# Mutations in a minibinder against a bacterial DUF7000 domain-containing protein

The target is a bacterial DUF7000 domain-containing protein.

Target sequence: MIDENKHQILDTSSATNINSDIQNIDKSIAIYKVQLEQGDIQKAYQYLLRYVMHLKVYFTSSLTDKFSCGNVSPGYMDFTYFPFFDGYLRERKLRFGIVLNHKALRFELWLMGQNATVQKAYWSKLKNSQWNAERTEMPQYSVLETILVESPDFTDADLLTEMIKKEALRVSETVLDSLKVFDTENKSY

Starting binder sequence: MSPFDELLNVEINLEQLKEGEALLSIAFEYRNPKGKEKQLLINIYFVKYEGEWYISRIIIEQD

Computed backbone of the complex, before any changes:
């Protein structure tokens, strides 16, 4: 009975998504209630938000000569992040982000534009770069995303924080060097 | 940003990201009482669903 409705709906992607979403939302709400009663998700989420807040404080204090940091954006159980940038990036309306990807449970570095015009402009420059080799479309919020720490170990938070900082500095320098090469190539001819 | 800050500039952009997705970006530039120039960025994302536009996400960034 339900399978017949799913089969027909699957032939029209928009209608299929709506009907599947309605049936899945009831199940998802039931799971949500069970998980909230257990309390483990709330404890983990609170810890992860606090960790990113501490990470931002660490970046702010240890990188004051190179970068400015913005405030943490907690997200919606999807991406918790804070931006960092220097004068070069600010002039171009760009910033990096240190991102906790909740679904993948890993730390990522993003390069983001201030608005869609900036994002599209830098996507056109960076879409064929090493960081976008497996992408066919521009990401929703960024023009570049790379992994800093694939499987973070929160049992040694001090080591994790040092690993994130070291990798973020290494990758950000590489990205900045590539952007500056674009500027040089555009001016020389 | 506080009532004691000096507003230096406001830049507002409404742009289509792709079919059915749009972004309203509001960038405030201001100077705090210590003379430091700062920025507040508000990005409001919209999605189209069944012919209507809805806010899907608001991102606020302040340096």
């Amino acid at each position: 009975m339900i399978d017949e409705n799913k089969h027909q709906i699957l032939d029209t992607s928009s209608a299929t998504n709506i009907n599947s979403d309605i049936q899945n939302i009831d199940k998802s709400i039931a799971i949500y209630k069970v998980q909230l009663e257990q309390g483990d998700i709330q404890k983990a989420y609170q810890y992860l938000l606090r960790y990113v807040m501490h990470l931002k404080v660490y970046f702010t204090s240890s990188l004051t000569d190179k970068f400015s940091c913005g405030n943490v954006s907690p997200g919606y159980m999807d991406f918790t992040y804070f931006p960092f940038f220097d004068g070069y990036l600010r002039e171009r309306k760009l910033r990096f982000g240190i991102v906790l990807n909740h679904k993948a449970l890993r730390f990522e570095l993003w390069l983001m534009g201030q608005n869609a015009t900036v994002q599209k402009a830098y996507w056109s420059k960076l879409k064929n770069s090493q960081w976008n080799a497996e992408r066919t479309e521009m990401p929703q919020y960024s023009v570049l995303e790379t992994i800093l720490v694939e499987s973070p170990d929160f049992t040694d938070a001090d080591l994790l924080t040092e690993m994130i900082k070291k990798e973020a500095l290494r990758v950000s320098e590489t990205v900045l060097d590539s952007l500056k090469v674009f500027d040089t190539e555009n001016k020389s001819y | 940003m506080s009532p004691f800050d000096e507003l230096l500039n406001v830049e507002i952009n409404l742009e289509q990201l792709k079919e059915g997705e749009a972004l309203l970006s509001i960038a405030f530039e201001y100077r705090n009482p210590k003379g430091k120039e700062k920025q507040l960025l508000i990005n409001i994302y919209f999605v189209k669903y069944e012919g209507e536009w809805y806010i899907s996400r608001i991102i606020i960034e302040q340096d």

All structures and outcomes here are computed predictions, not measurements.

## Trial 1: Y45I

Y45I replaces a tyrosine in binder strand 3 that rests against target Y141. The variant ranks lower than the start, which remains the working design. I45 still meets Y141, but binder R57 shifts away from that ring, and binder Q16 and L17 lose target K120 and A116. A short, branched side chain probably supports this region less well than tyrosine.

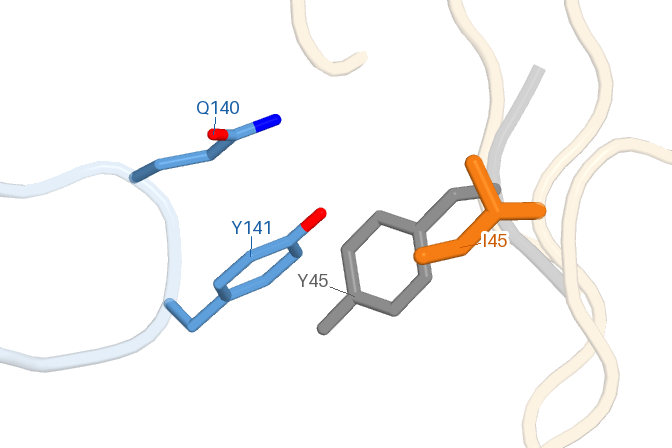
Y45I beside target Q140 and Y141, with the old side chain gray, the new one orange and target residues blue. Throughout, dashed lines are the polar contacts of just the one model drawn; the text goes by what most predictions agree on, which may be fewer bonds.

## Trial 2: E15Y

In strand 1, E15Y replaces a glutamate that hydrogen-bonds to the backbone of target A116 and T117 and to the T117 side chain. It ranks far lower and is dropped. No reliable pose emerges, so the new contacts are unknown. A bulky, neutral ring probably cannot substitute for a carboxylate among these hydrogen-bond donors.

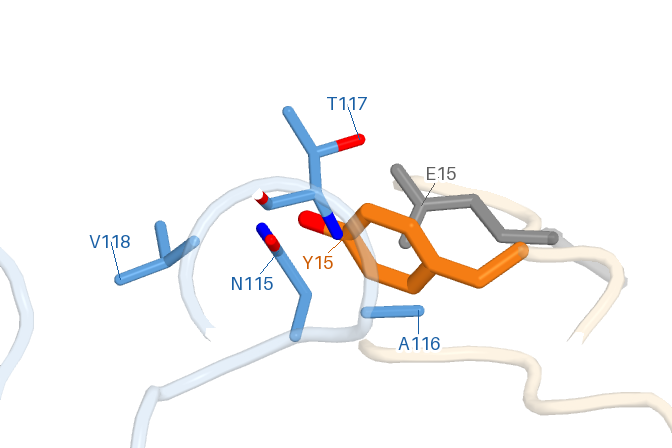
E15Y laid onto the earlier design's pose, near target N115, A116 and T117.

## Trial 3: N13E/I59F

N13E/I59F changes a strand 1 asparagine that only grazes target N115 and a strand 4 isoleucine lying against target Y81 and Y141. The pair ranks far higher and becomes the working design.

E13 sits against N115 and takes over binder E15's hydrogen bonds to target A116 and T117, while binder E11 gains one to target Q114. F59 keeps both tyrosine contacts. Glutamate's reach and charge plausibly suit the backbone amides, and phenylalanine offers the tyrosines a broader surface, but this trial cannot divide the credit.

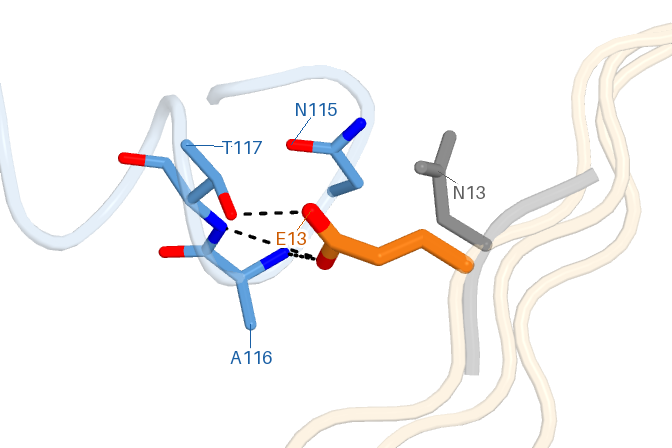
N13E beside target N115, A116 and T117.

## Trial 4: E15D/E61Q

E15D/E61Q alters two binder glutamates: E15 touches target A116, while E61 in strand 4 hydrogen-bonds to target Y81 and forms a salt bridge with target R95. The result ranks far lower than the working design. D15 gains a salt bridge to target K120, whereas Q61 lies against target P83 and R95 without either former polar interaction. Losing the charge at 61 is a likely cause, though neither mutation is tested alone.

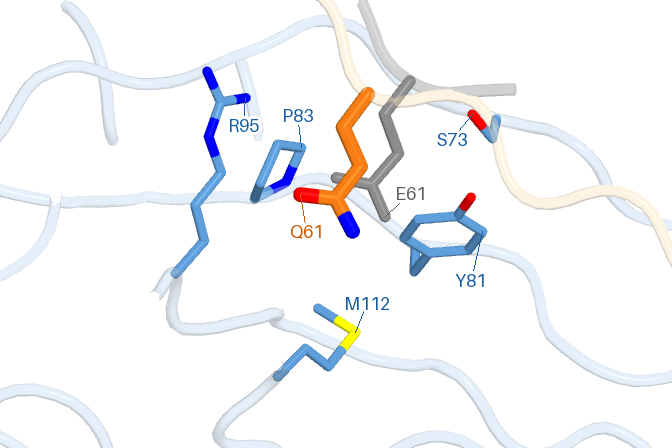
E61Q among target Y81, P83 and R95.

## Trial 5: L17E/Y45H

L17E/Y45H replaces the strand 1 leucine touching target A116 and the tyrosine touching target Y141. This combination ranks far lower. Both new side chains only brush target Q140, and H45 scarcely reaches Y141. The more polar residues appear to give up useful packing, and either or both could be responsible.

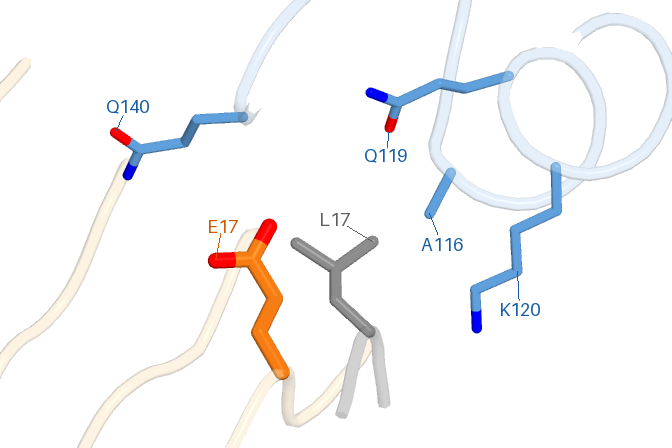
L17E near target A116, K120 and Q140.

## Trial 6: E13S

E13S shortens the strand 1 glutamate that contacts target N115 and hydrogen-bonds to target A116 and T117. Serine ranks lower, so E13 stays. S13 makes only marginal contact with N115, and binder E15 resumes bonding to T117. Serine seems too short to reach these donors, which supports a contribution from E13 in trial 3.

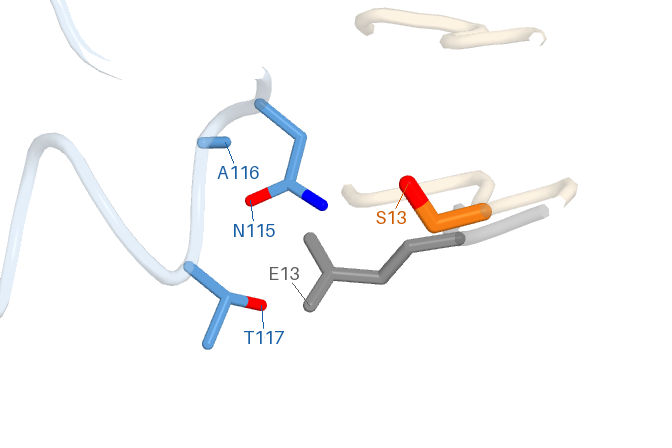
E13S beside target N115, A116 and T117.

## Trial 7: Y45Q

Y45Q exchanges the strand 3 ring resting on target Y141 for a flexible amide. The mutation ranks lower. Q45 hydrogen-bonds to Y141, but binder Q16, L23 and F59 lose contact with target K120, A116 and Y81, respectively. The new bond apparently does not make up for the lost packing.

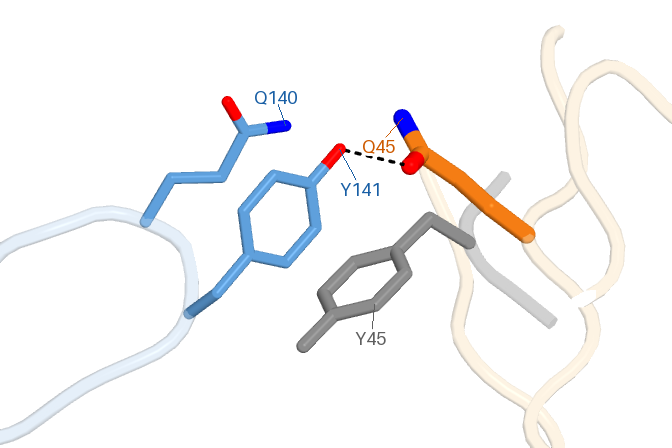
Y45Q next to target Q140 and Y141.

## Trial 8: Q39S

Q39S trims a strand 3 glutamine that leans on target R90 and hydrogen-bonds to target Q114. The variant ranks about level with the working design, which keeps Q39. S39 hydrogen-bonds to R90 and binder N43 to the Q114 backbone, while binder D63 loses target F85. These gains and losses may roughly cancel.

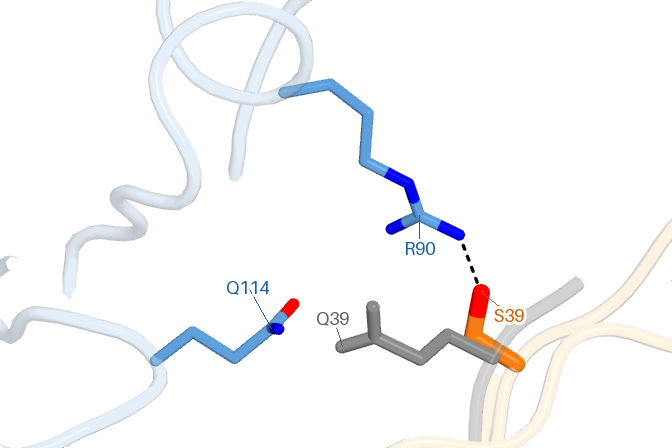
Q39S with target R90 and Q114.

## Trial 9: Y45F/F59I

Y45F/F59I removes the hydroxyl from the tyrosine touching target Y141 and restores isoleucine where F59 meets target Y81 and Y141. Together they rank lower. F45 still contacts Y141, but I59 reaches only Y81. This fits a benefit from phenylalanine at 59, although the missing hydroxyl at 45 could also matter.

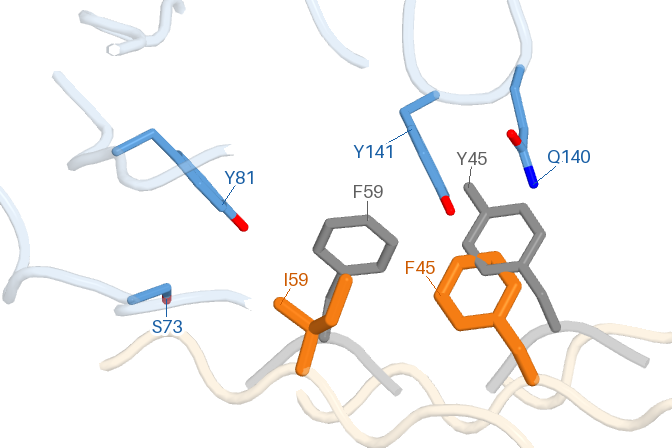
Y45F/F59I near target Y81, Q140 and Y141.

## Trial 10: R57S

In strand 4, R57S removes an arginine that lies against target Y76 and forms a salt bridge with target D78. The ranking is essentially unchanged, and R57 is retained. S57 touches and hydrogen-bonds to target Y141, while binder K18 and N43 gain bonds to the backbone of target M138 and Q114. The salt bridge seems replaceable, perhaps because these contacts compensate.

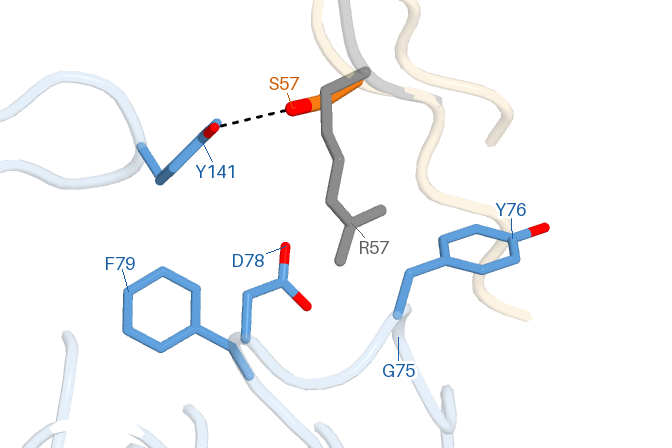
R57S among target Y76, D78 and Y141.

## Trial 11: F4D

F4D replaces a phenylalanine in a loop near the binder's N-terminus that has no persistent contact with the target. It ranks higher and joins N13E/I59F in the working design. D4 makes no lasting target contact either, so the interface does not explain the gain. One possibility is that a charged residue suits a solvent-facing loop better than a hydrophobic ring.

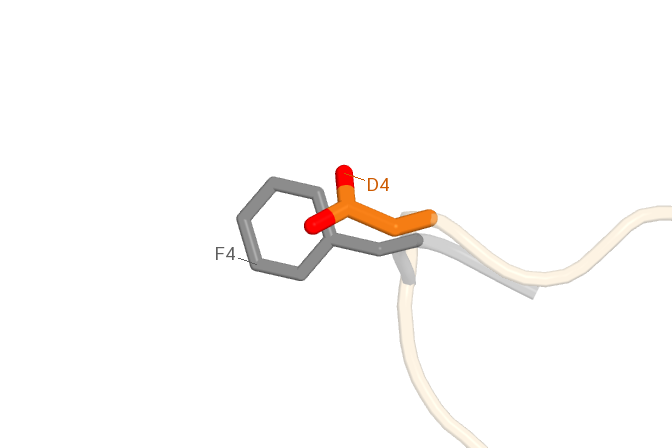
F4D, with no target residue close enough to be drawn.

## Trial 12: E11D/L41P

E11D/L41P shortens a strand 1 glutamate that pairs with target K93 and hydrogen-bonds to target Q114, and replaces a strand 3 leucine resting on Q114. The double mutant ranks far lower than the working design. D11 keeps the salt bridge but loses Q114, and P41 has no stable target contact. Proline lacks a backbone amide hydrogen and may disrupt the sheet, but its effect cannot be separated from that of D11.

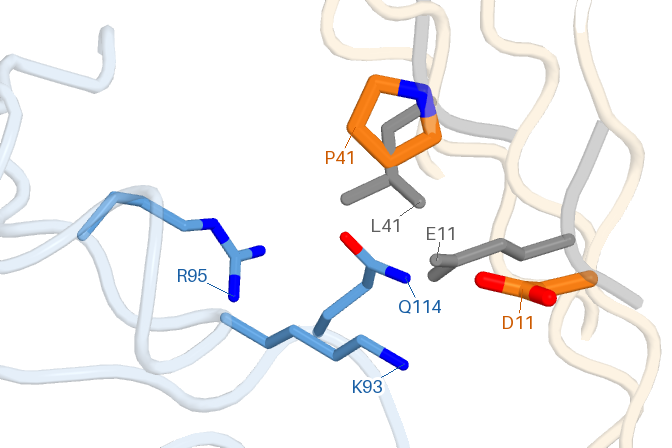
E11D/L41P near target K93, R95 and Q114.

## Trial 13: D63E

D63E lengthens the binder's C-terminal residue, which touches target F85 and forms a salt bridge with target R90. The longer acid ranks lower. E63 keeps both interactions, so the contacts offer no explanation. Its extra flexibility may make the same arrangement more costly to hold.

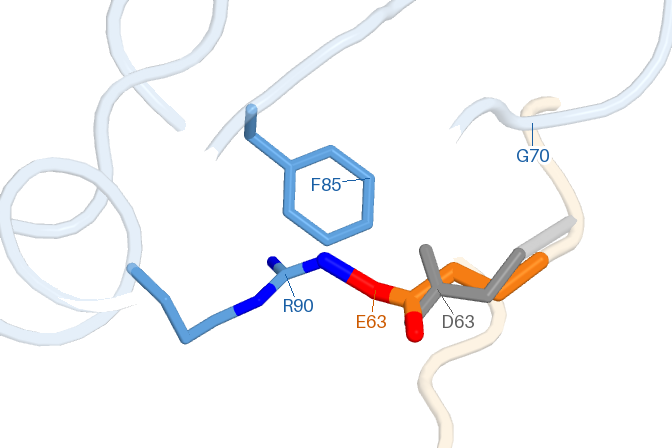
D63E beside target F85 and R90.

## Trial 14: A27D

A27D puts an acid in place of a small strand 2 residue that sits against target Q114. The design ranks far lower. D27 touches and hydrogen-bonds to Q114, while binder E11 loses its own bond to that residue. The added carboxylate may compete with E11, and removing water from a charge in this confined spot is probably costly.

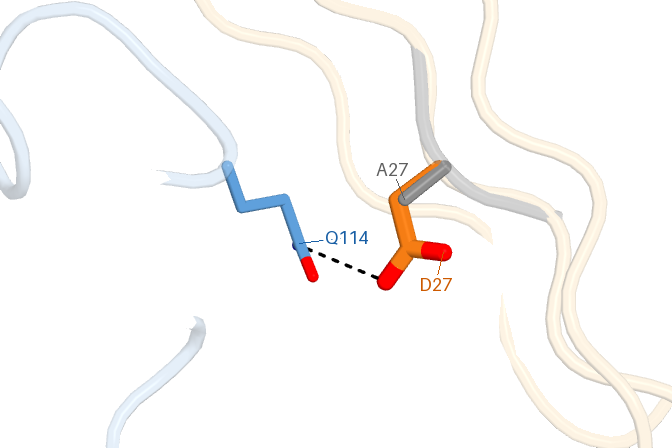
A27D against target Q114.

## Trial 15: L23K

L23K swaps the strand 2 leucine covering target N115 and A116 for lysine. This variant ranks far lower. K23 only skims those residues and target Q119, and binder L17, K18 and S25 lose interactions with target M138, E137 and Q114, respectively. A flexible, charged chain probably cannot reproduce leucine's compact nonpolar fit.

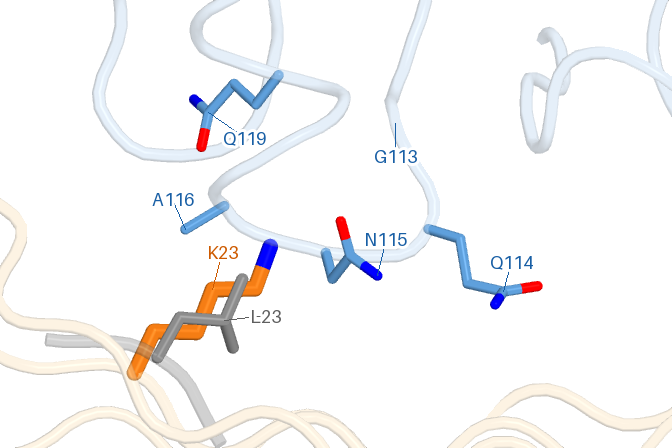
L23K near target N115, A116 and Q119.

## Trial 16: Y45Q

Y45Q again replaces the tyrosine lying on target Y141, now in the working design that carries D4. This time it ranks far lower. Q45 again hydrogen-bonds to Y141, while binder Q16 loses target K120 and binder L17 loses target A116 and M138. New contacts elsewhere, including one from binder E21 to target Q140, apparently do not compensate. Both backgrounds point to a preference for the tyrosine ring.

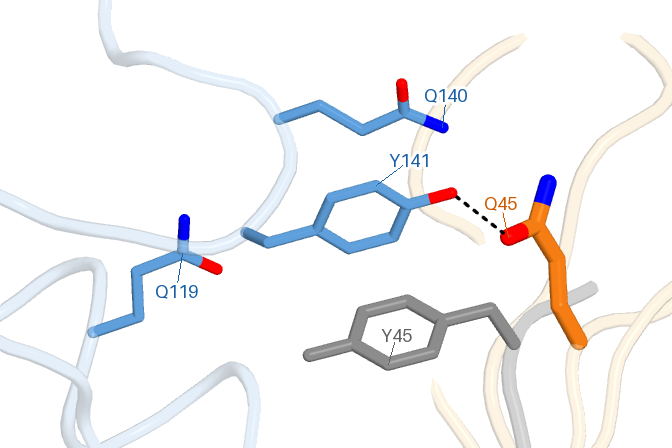
Y45Q with target Q119, Q140 and Y141.

## Trial 17: L23P/A27I

L23P/A27I changes two strand 2 residues, the leucine against target N115 and A116 and the alanine against target Q114. The pair ranks far lower. P23 and I27 retain only faint contact with A116 and Q114, respectively, and binder E11 and S25 lose their hydrogen bonds to Q114. Proline may distort the strand and isoleucine may crowd its neighbors, but their shares are unresolved.

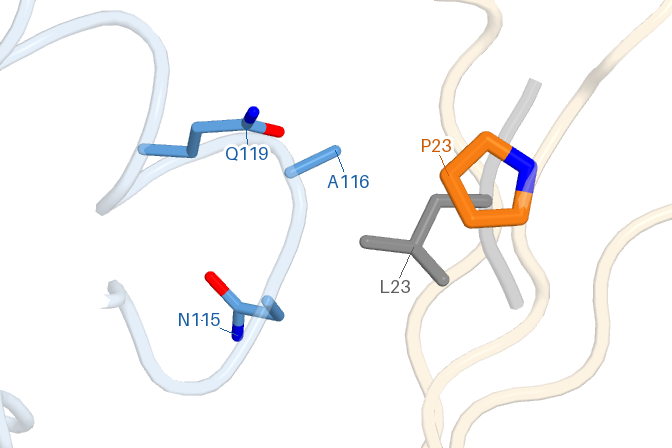
L23P near target N115, A116 and Q119.

## Trial 18: F59W

F59W enlarges the strand 4 ring that contacts target Y81 and Y141. Tryptophan ranks lower, leaving F59 in place. W59 meets both tyrosines, but binder L17, K18 and L23 lose target M138, E137 and N115, respectively. The larger ring may shift the binder enough to loosen those contacts.

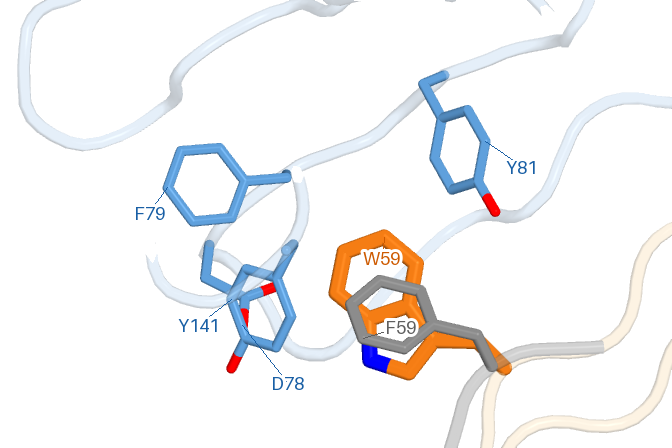
F59W among target F79, Y81 and Y141.

## The final design and what the target favors

The best design overall carries F4D/N13E/I59F. It ranks far higher than the start, and its interface is predicted with confidence.

Final binder sequence: MSPDDELLNVEIELEQLKEGEALLSIAFEYRNPKGKEKQLLINIYFVKYEGEWYISRIFIEQD

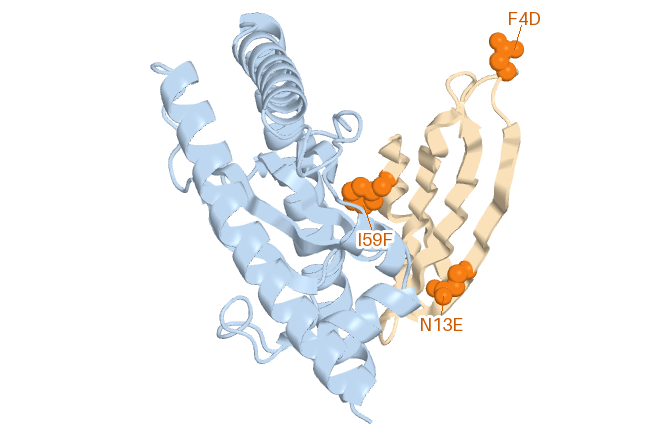
The whole final complex, with the target pale blue, the binder pale orange and the side chains changed by F4D/N13E/I59F as orange spheres.

Along target Q114 to T117, the predictions favor well-placed hydrogen-bond acceptors surrounded by close packing. Glutamate at binder position 13 reaches the A116 and T117 backbone, which asparagine and serine do not. Nearby, the favored binder has leucine at 23 and a small, uncharged alanine at 27. Binder E11, L17 and L41 also appear worth keeping, though the evidence comes only from paired mutations.

At target Y81 and Y141, the predictions favor aromatic side chains of suitable size: tyrosine at binder position 45 and phenylalanine, rather than tryptophan, at 59. Target K93, R95 and R90 are met by binder acids E11, E61 and D63, with aspartate preferred over glutamate at 63. Binder positions 39 and 57 each tolerate serine, and aspartate is favored at 4, away from the interface.

The changes to avoid, by these predictions, are tyrosine at 15, lysine at 23, aspartate at 27, trading the ring at 45 for a hydrogen bond and, probably, neutralizing E61 or placing proline in the binder's strands.